Client: An exposed phenylalanine sits on a strand of my target, a Holliday junction resolvase from Clostridia, where an 89-residue minibinder is modelled against it.

Target: MRKADGPRFEREFKAKMKKKYYTRRLPTLRTGYAGLSQPADFILVGDNFNYVEVKETARDRFSISTLQQYPEIVEFLEYKERVQSLIGCEMNYWLIVRFIDRCVCAISNEDILKLKAEKRTLRCNTPEAVVFETIEDLREGDLF

Starting binder: GVTEEDLEELREELEELREAAKEAEKRFKDFVKARNERKERDGDDDDDEEEEEILDKMFDRVRKLFEKLFKVFDKLKKFEEELEEERRR

Modelled complex:
């Protein structure tokens, strides 16, 4: 079993997702795009605008409490509401975790906050998550 | 102090920015949709650098318009609060 490698997974994710979506890696600057702090690794655009954070782990669980971008997710939900109200454009935030040799989980928006508030971990059997076998299956899903 | 005329000027600016932002967002999404459909149809994933530069510029324009819109919206809300305070005196 290979070890988790964040930067390698991010490159793999971008390469696979850009086959179907406009995908742009966000800079690591302190000032995010559109006046936000940087909430995520990527912008991914299909039917909707999506901010996407990606993680990879060899463990069978991922702790939301260790997610450094959590304050930015709260800020993003306020921004999402403003964009919806003023323009009518839908934006979503996705946390995507690949559990090596197990699954790929996607969880969005308020469900991420729910898991943190309930002190639960993300796993392949988490009911709030949409679960795929591979990144390619995630790409071909209708989430974006 | 803040006047009703100041509010109307900001409301006009807000509406112009909202329409510009909606138009820019629509153009960007239409371009993305056409490009995504082409990639699905052809099955070929070769990048077109010129197309990606266009998409990046279109996305940046959308973000800049959203930023301008939000700044004007915030200024309008501040002026509305100031005028309400003056009316309570």
């Amino acid at each position: 079993m290979r070890k988790a490698d964040g930067p390698r997974f991010e490159r793999e994710f971008k390469a696979k997702m850009k086959k179907k979506y406009y995908t742009r890696r966000l800079p690591t600057l302190r000032t995010g795009y559109a006046g936000l702090s940087q909430p995520a690794d990527f912008i991914l655009v299909g039917d909707n605008f999506n901010y996407v954070e990606v993680k990879e782990t060899a463990r069978d669980r991922f702790s939301i409490s260790t997610l450094q971008q959590y304050p930015e997710i709260v800020e993003f939900l306020e921004y999402k509401e403003r964009v919806q109200s003023l323009i009518g454009c839908e934006m979503n935030y996705w946390l995507i975790v690949r559990f090596i040799d197990r699954c790929v989980c996607a969880i969005s928006n308020e469900d991420i906050l729910k898991l943190k508030a309930e002190k639960r971990t993300l796993r392949c059997n988490t009911p709030e998550a949409v679960v795929f076998e591979t990144i390619e299956d995630l790409r071909e899903g209708d989430l974006f | 102090g803040v006047t009703e005329e100041d509010l109307e000027e900001l409301r006009e600016e807000l509406e112009e920015l909202r329409e510009a932002a909606k138009e820019a967002e629509k153009r960007f999404k239409d371009f993305v949709k056409a490009r995504n459909e082409r990639k699905e149809r052809d099955g070929d994933d070769d990048d077109d650098e010129e197309e990606e530069e266009i998409l990046d510029k279109m996305f940046d324009r959308v973000r800049k318009l959203f930023e301008k819109l939000f700044k004007v919206f915030d200024k309008l809300k501040k002026f509305e609060e100031e005028l309400e305070e003056e009316r309570r005196r």

How do they meet?

Consultant: That residue is the target's Phe49. Two binder helices cover it and the nearby Tyr22, reaching a target helix that carries Arg82, Leu86 and Ile87. Every structure and binding verdict here is computed, not measured. The baseline is the best design so far, initially your starting binder.

Client: Should I expect F59W/R63D to boost binding?

Consultant: No, expect no change. On the binder's second helix, Trp59 keeps phenylalanine's contacts with the target's Tyr22, Arg24, Ile43 and Phe49, and adds Tyr51. Asp63 still touches the target's Tyr33 but loses Ala34. The larger ring seems to fit, though the edits could offset each other. The baseline stays.

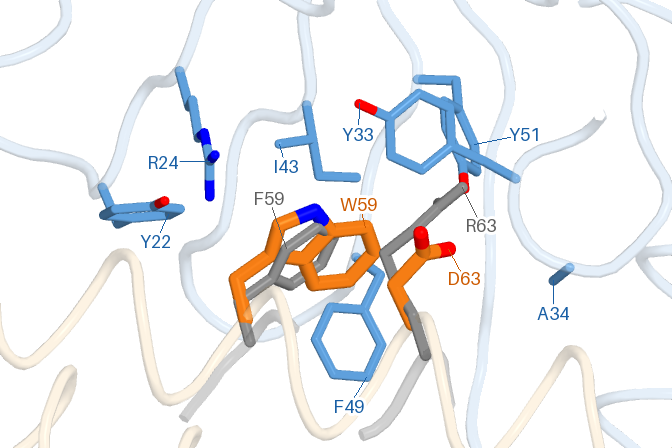
F59W/R63D, with old side chains gray, new ones orange, and target residues including Tyr33, Phe49 and Tyr51 blue. These views use one predicted model apiece and draw its polar contacts as dashes; some don't hold up in repeat predictions, and the text doesn't count them.

Client: True or false: E67H/F73H weakens binding.

Consultant: False, it is predicted to strengthen it. Glu67, on the second helix, hydrogen-bonded to the backbone of the target's Ala34; His67 bonds to the Gly35 backbone and packs against Gly35 and Leu36. His73 keeps phenylalanine's contact with the target's Leu86 and adds a hydrogen bond to Arg82. Histidine can both pack and bond, which may suit these partly polar surfaces. Both edits enter the baseline.

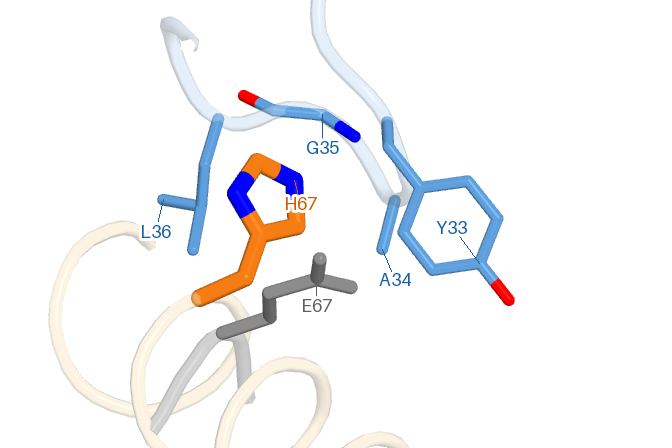
E67H beside the target's Ala34, Gly35 and Leu36.

Client: Does binding survive F28V intact?

Consultant: Yes, intact in the prediction. On the first helix, Phe28 lies against the target's Tyr22, Val45 and Phe49. Valine loses Tyr22, but the binder's Phe59 picks it up, perhaps compensating. The baseline stands.

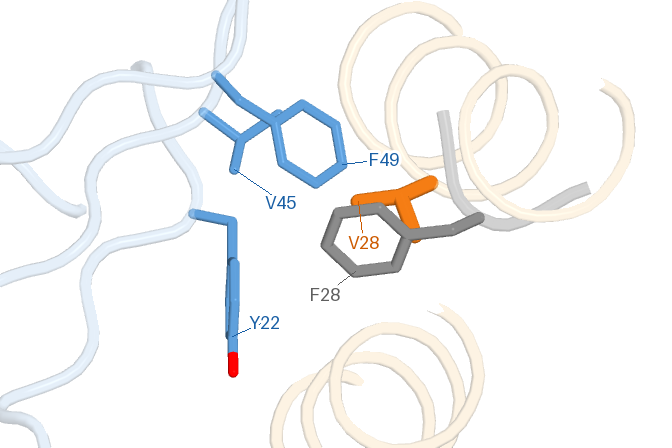
F28V with the target's Tyr22, Val45 and Phe49.

Client: Does N36T leave binding unchanged?

Consultant: Yes, essentially unchanged as modelled. Asn36, on the first helix, only grazes the target in the baseline, while threonine hydrogen-bonds to the backbone of the target's Lys20. That bond may simply replace one with water. The edit is not kept.

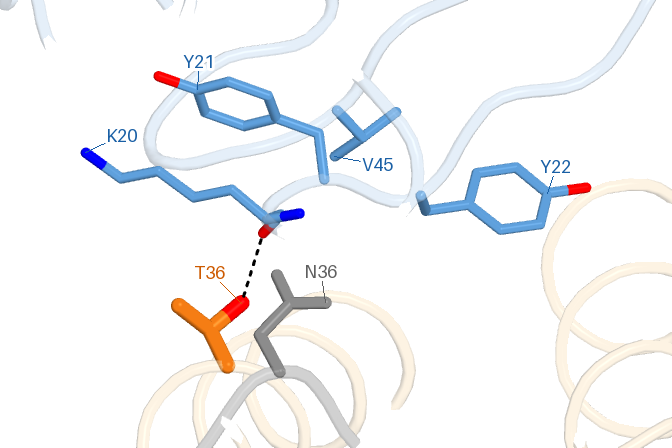
N36T near the target's Lys20, Tyr21 and Tyr22.

Client: Describe how the R35D/K39W design binds compared with the baseline.

Consultant: It is predicted to bind more weakly. Arg35, on the first helix, hydrogen-bonds to the target backbone at Lys18 and Tyr21; aspartate, short and unable to donate such bonds, makes no lasting contact. Trp39 packs against the target's Lys18, which Lys39 only brushed, and the salt bridge from the binder's Asp47 to Lys18 disappears. Either edit could be responsible, and both are dropped.

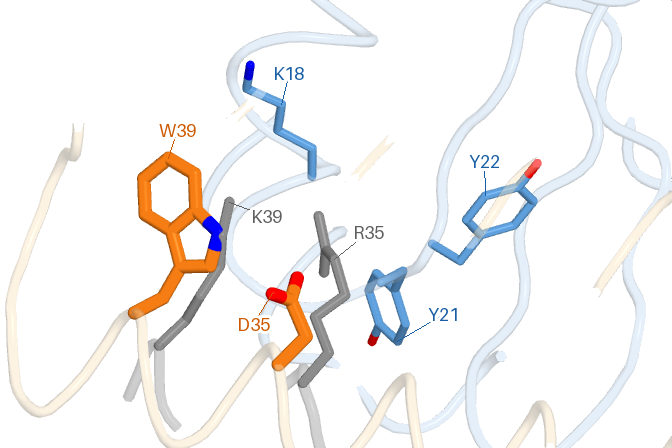
R35D/K39W beside the target's Lys18, Tyr21 and Tyr22.

Client: Should I expect F28I to boost binding?

Consultant: No, the prediction hardly moves. Isoleucine keeps the target's Tyr22 and Phe49 but gives up Val45. Together with valine, this suggests that binder position 28 can cover the hydrophobic patch without a ring. Phe28 stays.

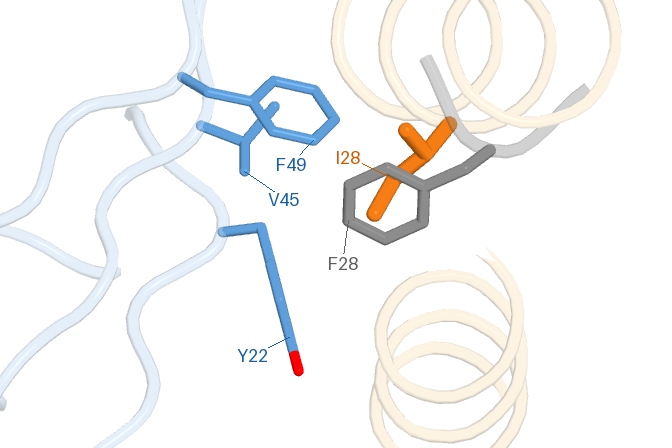
F28I against the target's Tyr22, Val45 and Phe49.

Client: True or false: V32W/H67L weakens binding.

Consultant: True, as computed. Val32, on the first helix, rests on the target's Tyr22; tryptophan spreads onto Lys20 and Tyr21 and bonds to the Lys20 backbone. Leu67 keeps the target's Leu36 but loses Gly35. The binder's Arg35 also loses its backbone bonds, and its Glu52 replaces its Asp47 as the partner of the target's Lys18. Crowding by tryptophan or lost polarity at 67 might explain the decline. Neither edit is kept.

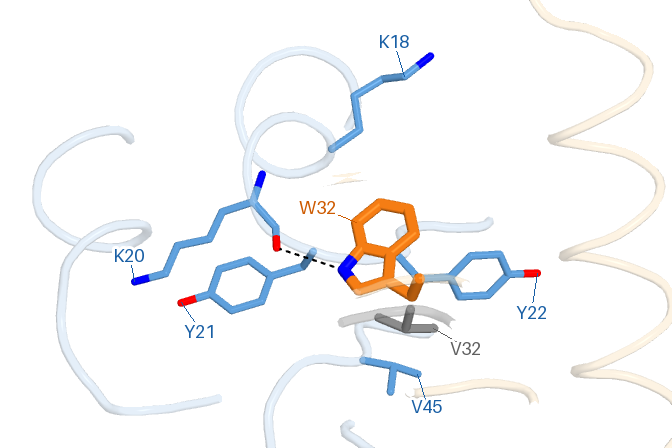
V32W beside the target's Lys20, Tyr21 and Tyr22.

Client: Does binding survive E52D/H67Y intact?

Consultant: Yes, it is predicted to hold. Glu52, on the second helix, only skims the target's Tyr22, whereas Asp52 forms a salt bridge with Lys18. Tyr67 gives up the target's Gly35 and packs against Tyr33 and Leu36. The binder's Arg35 loses its backbone bonds here too, so that loss need not weaken a design. The baseline remains.

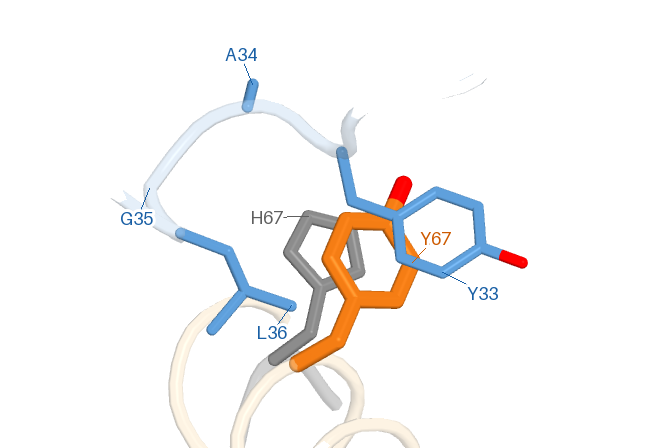
H67Y along the target loop from Tyr33 to Leu36.

Client: Does K22E/L55K leave binding unchanged?

Consultant: No, predicted binding goes down. The binder's Lys22, on the first helix, lies against the target's Ile87, a contact the shorter glutamate fails to hold. Lys55, on the second, still touches the target's Tyr22 but brings a charge where leucine was nonpolar. The binder's Asp56 also loses its salt bridge to the target's Arg24. Both edits plausibly make poorer packing partners, and both are discarded.

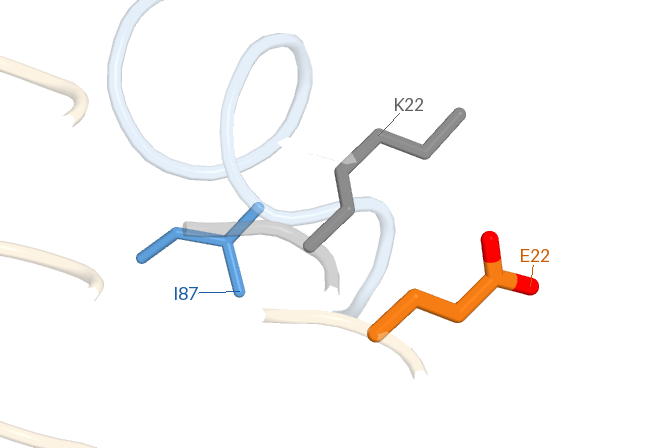
K22E beside the target's Ile87.

Client: Describe how the E52V/D56Y design binds compared with the baseline.

Consultant: It is predicted to bind far more weakly, with no reliable placement on the target. Asp56, on the second helix, hydrogen-bonds to the target's Tyr22 and pairs with Arg24; tyrosine removes the charge and adds bulk. Since Glu52 makes so little contact, I suspect D56Y, though it is not isolated. The baseline stays.

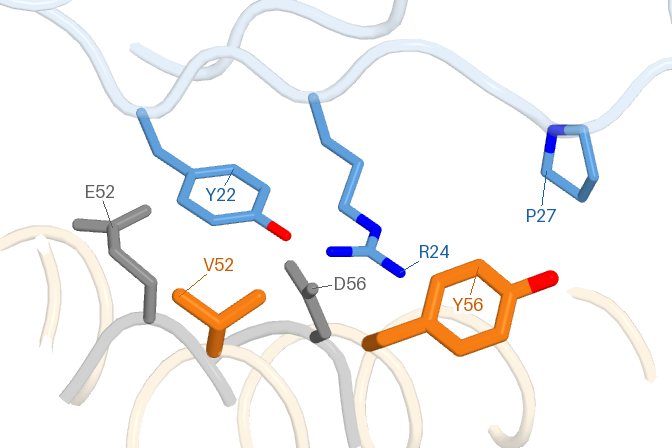
E52V/D56Y with the target's Tyr22, Arg24 and Pro27.

Client: Should I expect H73F to boost binding?

Consultant: No, expect no change. Restoring phenylalanine keeps the contact with the target's Leu86 and removes the hydrogen bond to Arg82. This design differs from the start only by E67H, so that edit probably supplies most of the earlier predicted gain. His73 stays in the baseline.

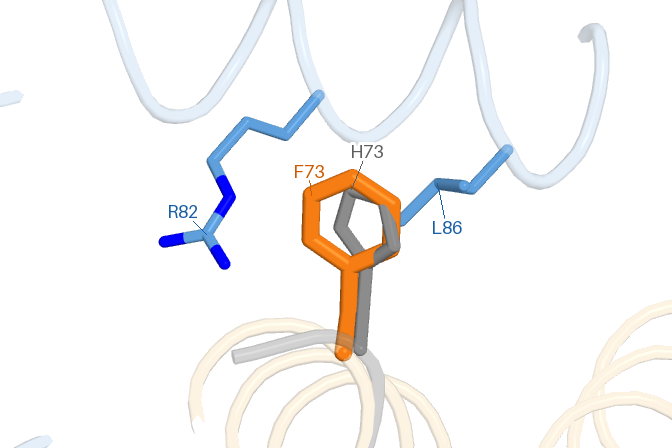
H73F beside the target's Arg82 and Leu86.

Client: True or false: E25D/F59P weakens binding.

Consultant: True, the predicted loss is large, and the binder finds no dependable pose. Glu25, on the first helix, lies against the target's Phe49 and Cys89, and aspartate has less reach. Phe59 covers the target's Leu26, Ile43 and Phe49 in the baseline. Proline removes that ring and tends to break helices, making it the likelier cause, though the edits come together. Both are dropped.

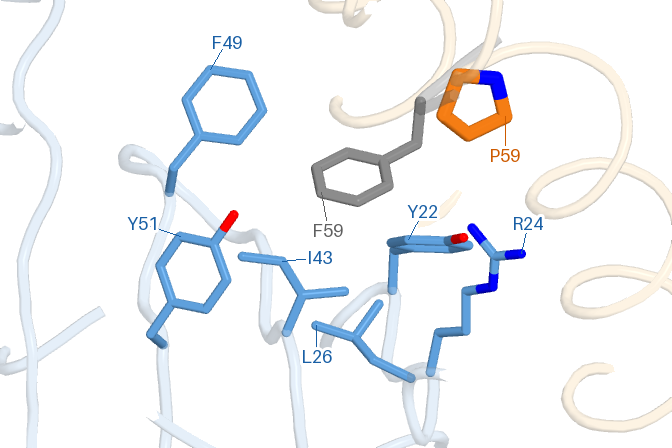
F59P laid onto the earlier design's pose, near the target's Leu26, Ile43 and Phe49.

Client: Does binding survive D45W/F70Q intact?

Consultant: Yes, according to the prediction. In the binder's loop, Trp45 packs against the target's Lys19, which aspartate hardly reached. On the second helix, Phe70 contacts the target's Tyr79, Arg82, Val83 and Leu86, while glutamine keeps only Tyr79. The loop contact may offset that loss, or Phe70 may matter less than it appears. Neither edit is adopted.

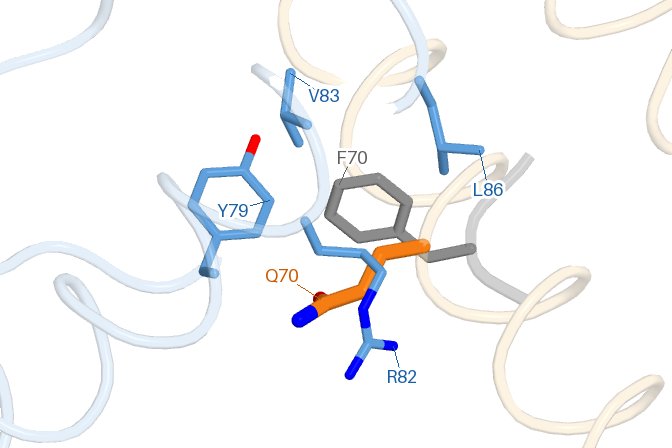
F70Q with the target's Tyr79, Arg82, Val83 and Leu86.

Client: Does R63L leave binding unchanged?

Consultant: Yes, about the same as modelled. The baseline's Arg63 packs against the target's Leu36; leucine loses this and only brushes Tyr51, Tyr79 and Met91. The arginine seems dispensable, but a hydrophobic replacement finds little to grip. The baseline holds.

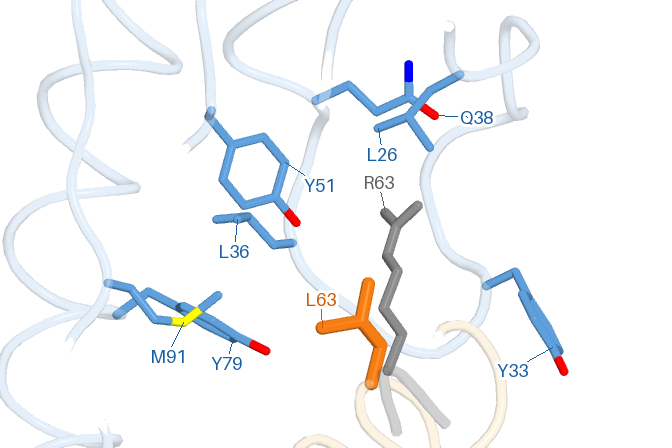
R63L among the target's Leu36, Tyr51, Tyr79 and Met91.

Client: Describe how the K29L design binds compared with the baseline.

Consultant: It is predicted to bind much as the baseline does. At this first-helix position, lysine and leucine both rest on the target's Phe49, so lysine's hydrocarbon stem probably does the same job as leucine. Lys29 stays.

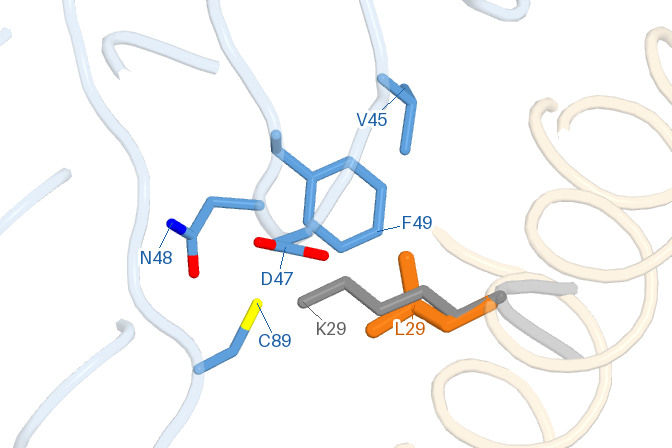
K29L near the target's Val45, Asp47 and Phe49.

Client: Should I expect R63N to boost binding?

Consultant: Yes, a boost is likely. Asparagine gives up the target's Leu36 and only grazes Gln38, Tyr51 and Tyr79, so its own contacts do not explain the gain. Elsewhere, the binder's Val62 and Phe66 pick up the target's Phe49, and its Lys29 reaches Val45. A small, neutral, polar residue may let the helices settle better, a benefit not seen with leucine, or with aspartate alongside F59W. This becomes the baseline.

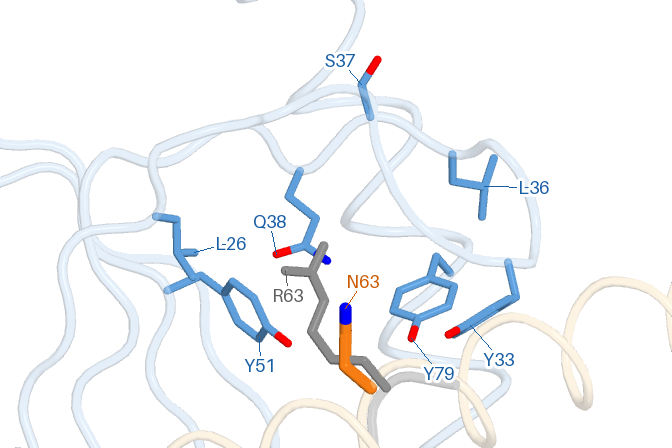
R63N near the target's Leu36, Gln38, Tyr51 and Tyr79.

Client: Which design comes out best, and what does this target want?

Consultant: The best carries R63N/E67H/F73H. It is predicted to bind far better than the start, with a confidently modelled interface.

Final binder: GVTEEDLEELREELEELREAAKEAEKRFKDFVKARNERKERDGDDDDDEEEEEILDKMFDRVNKLFHKLFKVHDKLKKFEEELEEERRR

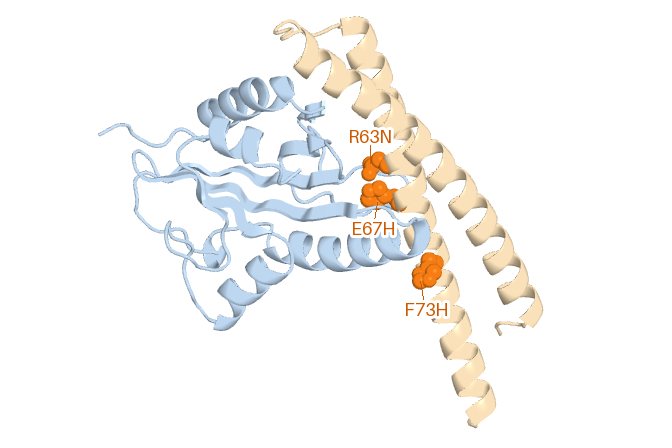
The final complex, with the target pale blue, the binder pale orange, and side chains that differ from the start as orange spheres.

Consultant: The predictions favor hydrophobic cover for the target's Tyr22, Ile43, Val45 and Phe49, supplied by binder positions 28, 32, 55, 59 and 62. Position 28 accepts smaller branched side chains, and 59 appears to accept a larger ring. The binder's Phe66, Leu69 and the stem of Lys22 cover the target's Ile87 and its surroundings.

Around this core, the modelled interface pairs the binder's Asp56 and Asp60 with the target's Arg24, Asp74 with Arg82, and Asp47 with Lys18, although only Asp56 among these is edited. The clearest predicted gains come from histidine at binder position 67, against the target loop around Leu36, and asparagine at 63. Position 73 takes histidine or phenylalanine.

The predictions argue most strongly against proline at 59 and a bulky, uncharged residue at 56, and less strongly against R35D/K39W, V32W/H67L and K22E/L55K. Each warning rests on paired edits, so the blame for any single one remains an inference.